The target is aconitate hydratase from Bacillaceae, possibly a single domain of it: MNIIEKAIAIQANLDIVTPGERLTIEPRFLFITGKNAMNVIREFIELGYKKVLNPSRAIFTSETDTPFSELSKMKNFCDEHGVSLLEKGEIYTIDAMDGKYSNLQGYVVAGIDSFIGRFGAQGAIPLLVTLRAMADCLGTGKVELAVPEMVYIEVDGALNAGVTAEKMCSYLLDYFNDSLAGYGIIIGGKTVEQLDETGRRVLARFIYESGATLGIISSGGPFGQVESVMKIDARSI

The starting design is a 69-residue minibinder: MSKSERRFRIMFFYNHLVGSIKELSSLFKAYEESGFEDKSLAEWIKIVAADIIEVSKQLLELIKEELKD

Modelled complex:
Amino acid sequence: MNIIEKAIAIQANLDIVTPGERLTIEPRFLFITGKNAMNVIREFIELGYKKVLNPSRAIFTSETDTPFSELSKMKNFCDEHGVSLLEKGEIYTIDAMDGKYSNLQGYVVAGIDSFIGRFGAQGAIPLLVTLRAMADCLGTGKVELAVPEMVYIEVDGALNAGVTAEKMCSYLLDYFNDSLAGYGIIIGGKTVEQLDETGRRVLARFIYESGATLGIISSGGPFGQVESVMKIDARSI
Amino acid sequence: MSKSERRFRIMFFYNHLVGSIKELSSLFKAYEESGFEDKSLAEWIKIVAADIIEVSKQLLELIKEELKD
């Protein structure tokens, strides 16, 4: 198994997974963030769930412009179910985990909006799910996943003078276009391994925007067996 | 589960546990420096502490299986 398949197998409580399998996984963390967080609560109630299965895994946020009545309902739900609520002004403390990436490395984390993509910089595997899938996950601890075929994207060579991480991300998005749709990606190589935290955040955005099912930024270890290897010369960026 | 797969999972949870303990230490120092008043740091300490408990249980079960072989 490659590093993504190993991560999926751990979160599925299975010994082995193979591409094309449809299975359920138990995400390590559930981030219910943004203006749709209250809609997840409504879906959870509508589905008939009485309690959150693994409350310590779920983290809600509120927005600064959340109506007072909705914020009050959200606080009551989180208090009732023992779920963490971070108010909008407190979300910046997530950055206090500031590259303690071994804490999330190889974990699947689920979210309902683009905020989830930022955890890719810490080596997590962000998974964007629907509001109903998240509400169902709060009740069951599980989401459905089709195990994708994996592509390794190897970026090697020195970046040209003046090439920013943003330019690299734009180049990769243009280079691959929508060809990564339905695949899982492992992105690595010496150029990637030498990125600072800012560069890793930009690269995590590439994975999220690429249309891939999921992806991981390699830490430089063995990545295992993949469907194909795509080599990118950083000097071409 | 094969022995090599079990040992991979032992290393996975061990490395995560070490990282979470380091993070807990940093968070607790920041919380103490706030005079134990920063609720967002306390909330993160709760999250990390709960994760340490869960990871420790996973590691314990894997080590029990290792000891049977």

All structures here are modeled, and every effect on binding is a computed estimate that no experiment has tested.

Is the variant with S to N at position 40 predicted to bind more strongly than the starting design? No, far more weakly. Binder S40, on helix 2, only grazes target T93, yet with N40 no reliable pose emerges. So slight a contact does not explain the loss. The starting design remains the parent sequence, the best so far and the basis for the next edit.

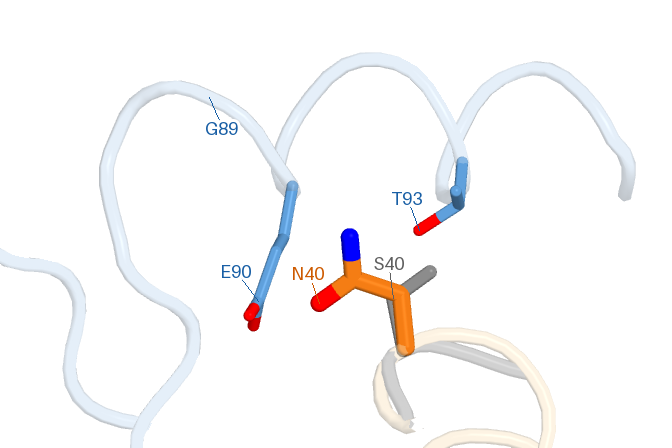
S to N at position 40, overlaid on the parent pose, with the old side chain gray, the new one orange and target G89, E90 and T93 blue. Only one of the repeated predictions is pictured each time, with dashes for its possible hydrogen bonds; the text counts only contacts that most of the models share.

Is the interaction likely to be reinforced by W to I at position 44? No, it is likely to be badly undermined. Binder W44, on helix 2, rests against target L86, T93, I94 and M97, and the variant cannot be placed with confidence. Isoleucine is probably too small to cover this largely hydrophobic patch.

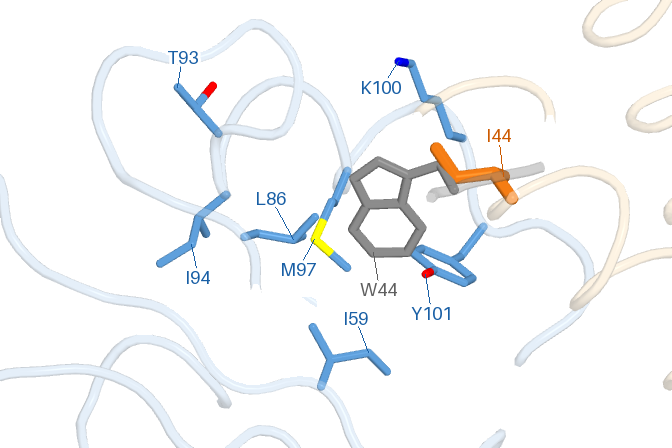
W to I at position 44, with target L86, T93, I94 and M97.

What happens to binding when the binder carries F to Y at position 8 and H to N at position 16? It probably deteriorates sharply, and no convincing complex forms. On helix 1 of the parent sequence, F8 lies against target K6 and I10, while H16 touches target N103 and Y107 and hydrogen-bonds to the N103 backbone. This variant alone cannot show which edit does the damage.

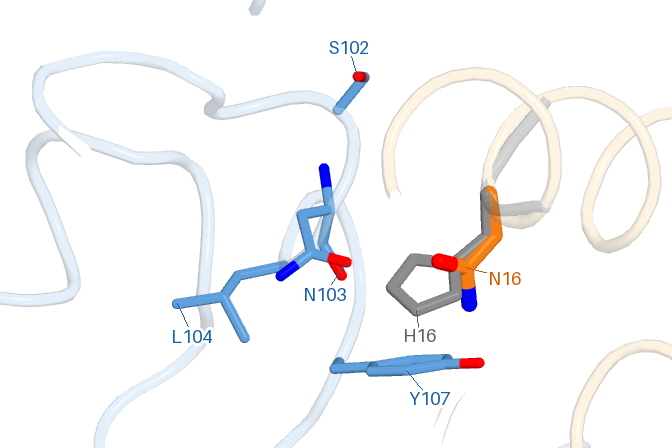
H to N at position 16, overlaid on the parent pose near target N103 and Y107.

Could you say whether, after I to F at position 47 and D to E at position 51, the binder should attach better? No, it is expected to attach far less well, with no dependable pose. On helix 2, I47 fits against target F29, I59 and S84, and D51 touches target F29 and forms a salt bridge with R28. Both replacements are larger and may overfill a close fit, though their effects cannot be separated.

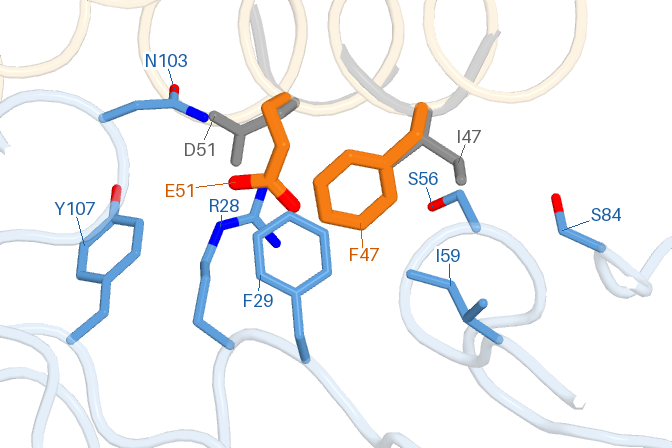
I to F at position 47 and D to E at position 51, overlaid on the parent pose near target R28, F29 and I59.

F to L at position 12 with A to R at position 50: good idea or bad idea for binding? Bad idea; predicted binding drops steeply and the pose becomes uncertain. Binder F12 sits against target I10, G106 and Y107, while binder A50 just brushes target S56. Losing the ring could be responsible, as could adding a long, charged side chain.

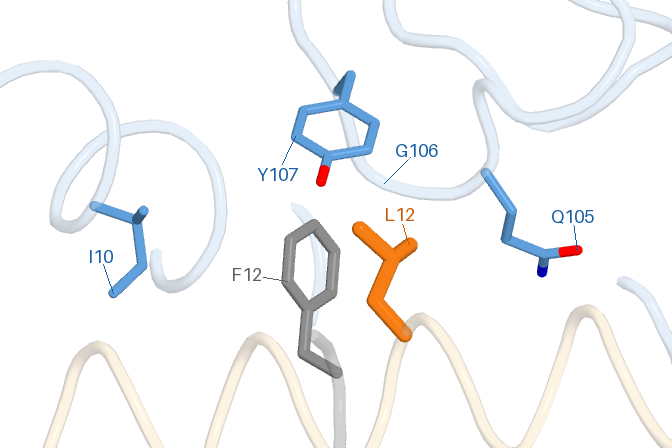
F to L at position 12, with target I10, G106 and Y107.

Is the variant with only H to N at position 16 a stronger predicted binder than the parent sequence? No, much weaker. This edit suffices to leave the binder without a trustworthy pose. Asparagine can hydrogen-bond, but it probably lacks the reach and ring surface with which histidine engages both target N103 and Y107.

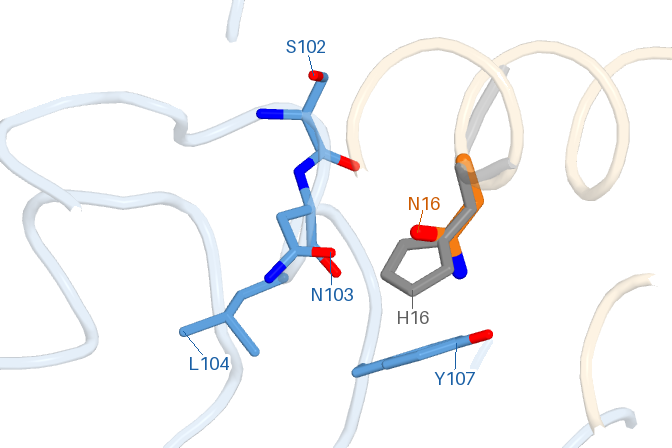
H to N at position 16, overlaid on the parent pose near target S102, N103, L104 and Y107.

Is the interaction likely to be reinforced by E to H at position 5? No, it is likely left about as is. Binder E5, early in helix 1, skims target M1 and D15, whereas H5 settles against D15. Elsewhere, binder H16 gains hydrogen bonding to target N103 and binder L27 meets target K100, but these contacts bring no clear benefit, and the edit is not kept.

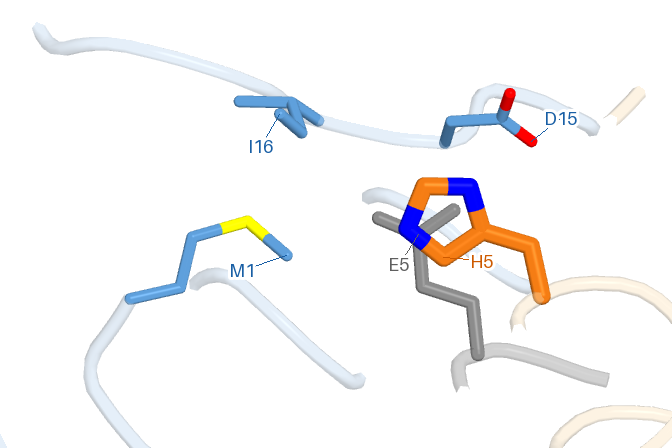
E to H at position 5, with target M1, D15 and I16.

What happens to binding when the binder carries M to K at position 1? It probably stays level. The backbone of binder M1 hydrogen-bonds to target D15, whereas K1 leans on D15 and bonds to target N13. This looks like an even trade in a terminal loop, and the parent sequence is still the starting design.

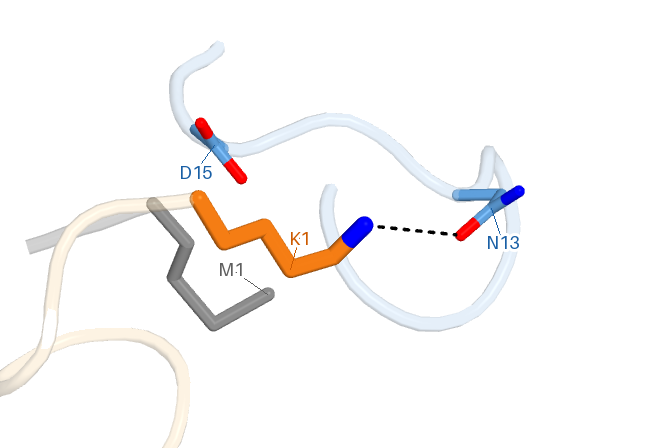
M to K at position 1, with target N13 and D15.

Could you say whether, after S to D at position 20 and K to R at position 39, the binder should attach better? Yes, it is predicted to attach far better, and this variant becomes the parent sequence. On helix 1, S20 hydrogen-bonds to target N103; D20 does so too, and also touches and bonds to target Y101. Binder H16 gains hydrogen bonds to target N103 and Y107. Neither K39 nor R39 makes steady contact with the target, so the carboxylate of D20, a good hydrogen-bond acceptor, offers a plausible explanation, but no variant isolates it.

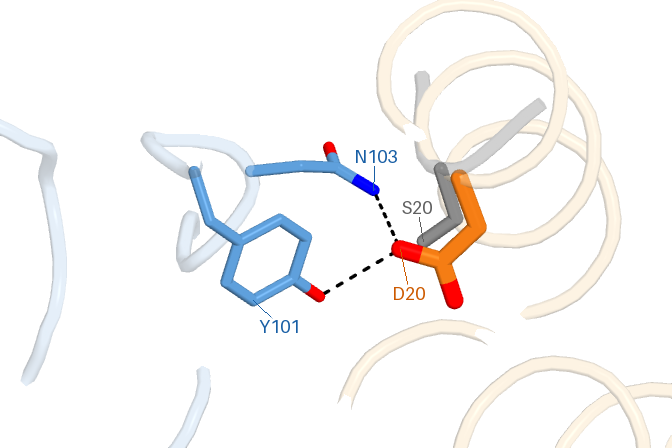
S to D at position 20, with target Y101 and N103.

F to H at position 12 with H to N at position 16: good idea or bad idea for binding? Bad idea; computed binding falls a long way. Binder H12 keeps target I10 and G106 but loses Y107. Binder N16 holds target Y107 but gives up N103, L104 and Q105, and the salt bridge from binder E54 to target R28 disappears. The result fits the earlier harm from N16, leaving the cost of H12 unknown.

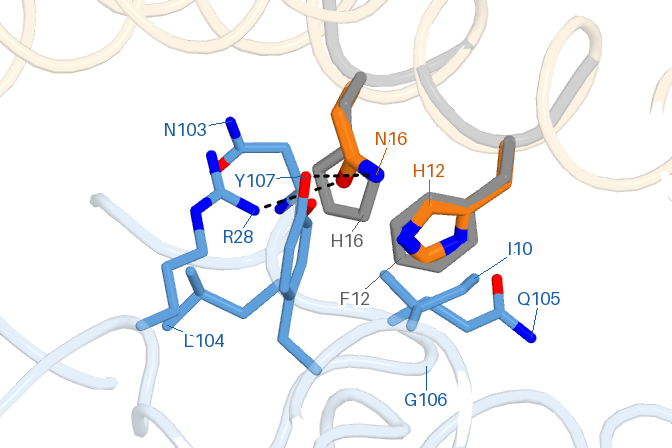
F to H at position 12 and H to N at position 16, with target I10 and N103 through Y107.

Is the variant with S to N at position 40 a stronger predicted binder than the current parent sequence? Yes, stronger, and the edit is carried forward. Binder S40 has no steady partner here, whereas N40 lies against target L86 and hydrogen-bonds to the backbone of E87. Binder H16 gains a bond to target N103, though binder E54 loses its salt bridge to target R28. The same edit was very harmful in the starting design, so the longer amide may help only once D20 and R39 are present.

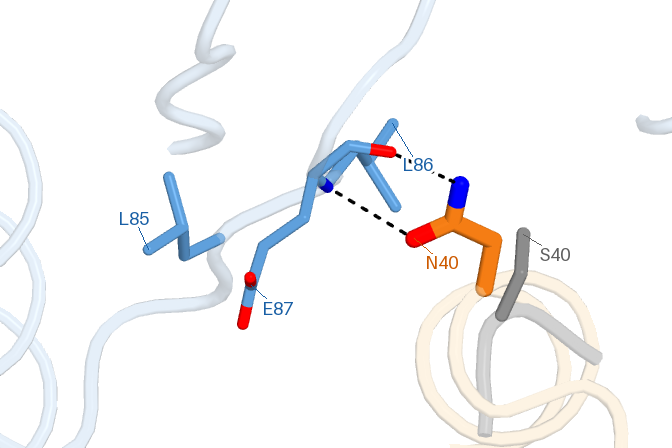
S to N at position 40, with target L85, L86 and E87.

Is the interaction likely to be reinforced by R to E at position 9? No, it is likely undermined. On helix 1, E9 still touches target I10 but loses the hydrogen bond that R9 makes to the backbone of target L14. Binder E5 also ends up near the like-charged target D15. The missing donor and this repulsion may both contribute, and R9 stays.

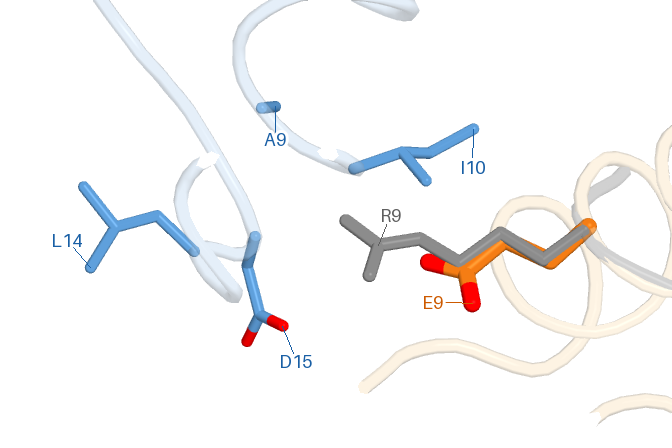
R to E at position 9, with target I10, L14 and D15.

What happens to binding when the binder carries R to E at position 9 and E to T at position 54? It probably deteriorates greatly, and the binder adopts a different pose. Binder position 9 leaves target I10 and L14 to touch I3 and form a salt bridge with K6. Binder E54 only skirts target R28 and R57, whereas T54 lands on target I10. The new contacts apparently cannot make up for the original arrangement.

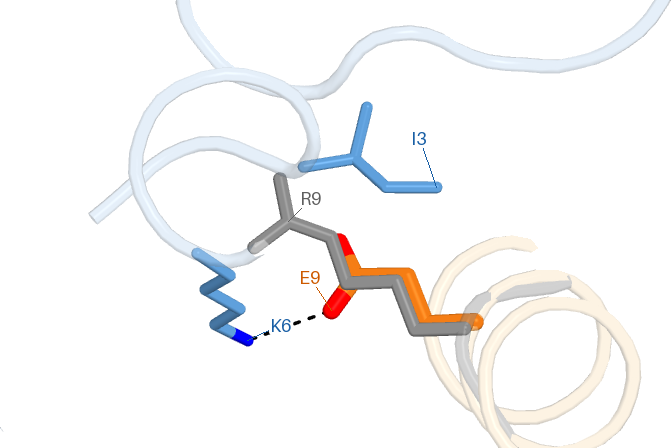
R to E at position 9, with the parent binder overlaid on the variant's pose near target I3 and K6.

Could you say whether, after V to N at position 55, the binder should attach better? No, it is expected to attach about as before. On helix 2, V55 hardly reaches target Y107, while N55 hydrogen-bonds to target R28 and Y107. However, binder D20 loses its bond to target Y101, which may cancel the gain. The parent sequence keeps V55.

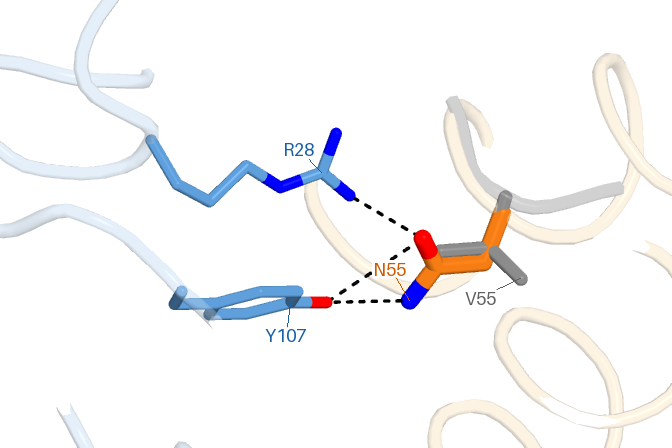
V to N at position 55, with target R28 and Y107.

F to Y at position 8: good idea or bad idea for binding? Good idea; predicted affinity rises, and the edit is kept. Both rings rest on target K6, and binder H16 now also presses against target Q105. The added hydroxyl shows no hydrogen bond to the target, so the contacts do not fully explain the gain. Its earlier poor showing alongside N16 probably reflects that other edit.

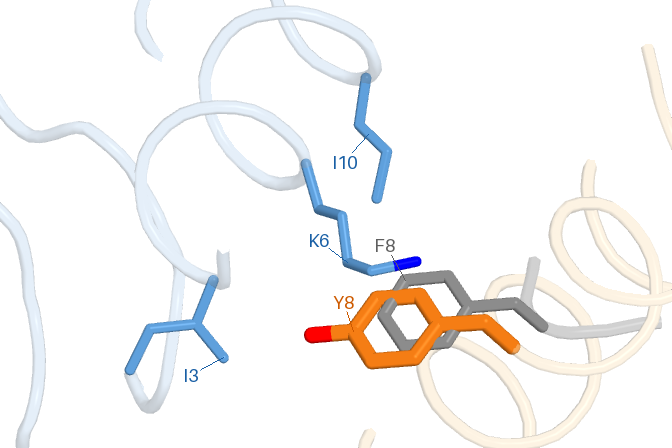
F to Y at position 8, with target I3, K6 and I10.

The best design overall carries Y8, D20, R39 and N40 and is predicted to bind far better than the starting design: MSKSERRYRIMFFYNHLVGDIKELSSLFKAYEESGFEDRNLAEWIKIVAADIIEVSKQLLELIKEELKD

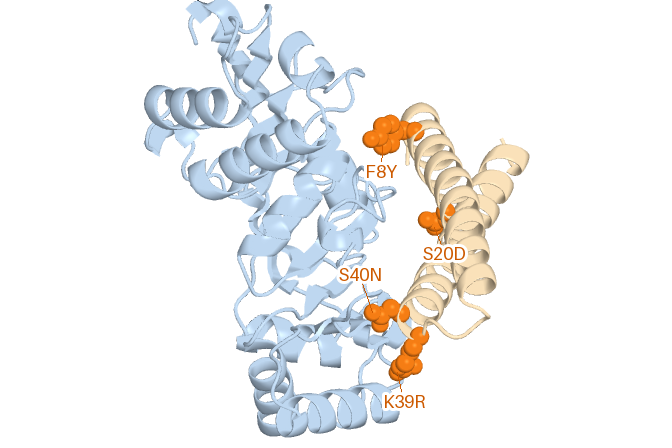
The whole final complex, with the target pale blue, the binder pale orange and the side chains changed from the start as orange spheres.

The predictions favor a binder that grips this target with two helices. On helix 1, they favor histidine at position 16 against the target loop from N103 to Y107, and aspartate at 20, tested only with arginine at 39, bonding to target Y101 and N103. They also favor tyrosine at 8 on target K6, arginine at 9 reaching the target L14 backbone, and probably phenylalanine at 12 between target I10 and Y107.

On helix 2, they favor tryptophan at 44, which in the final model covers target I59, L86 and Y101, and asparagine at 40 for the target E87 backbone, provided D20 and R39 are present. Isoleucine at 47 against target F29 and I59 and aspartate at 51 paired with target R28 appear worth keeping, while binder E43 and K46, never varied, bond to target S84. The predictions argue against asparagine at 16, isoleucine at 44, glutamate at 9 and enlarging 47 and 51 together, and they show no clear reward for the new contacts tried at 1, 5 and 55.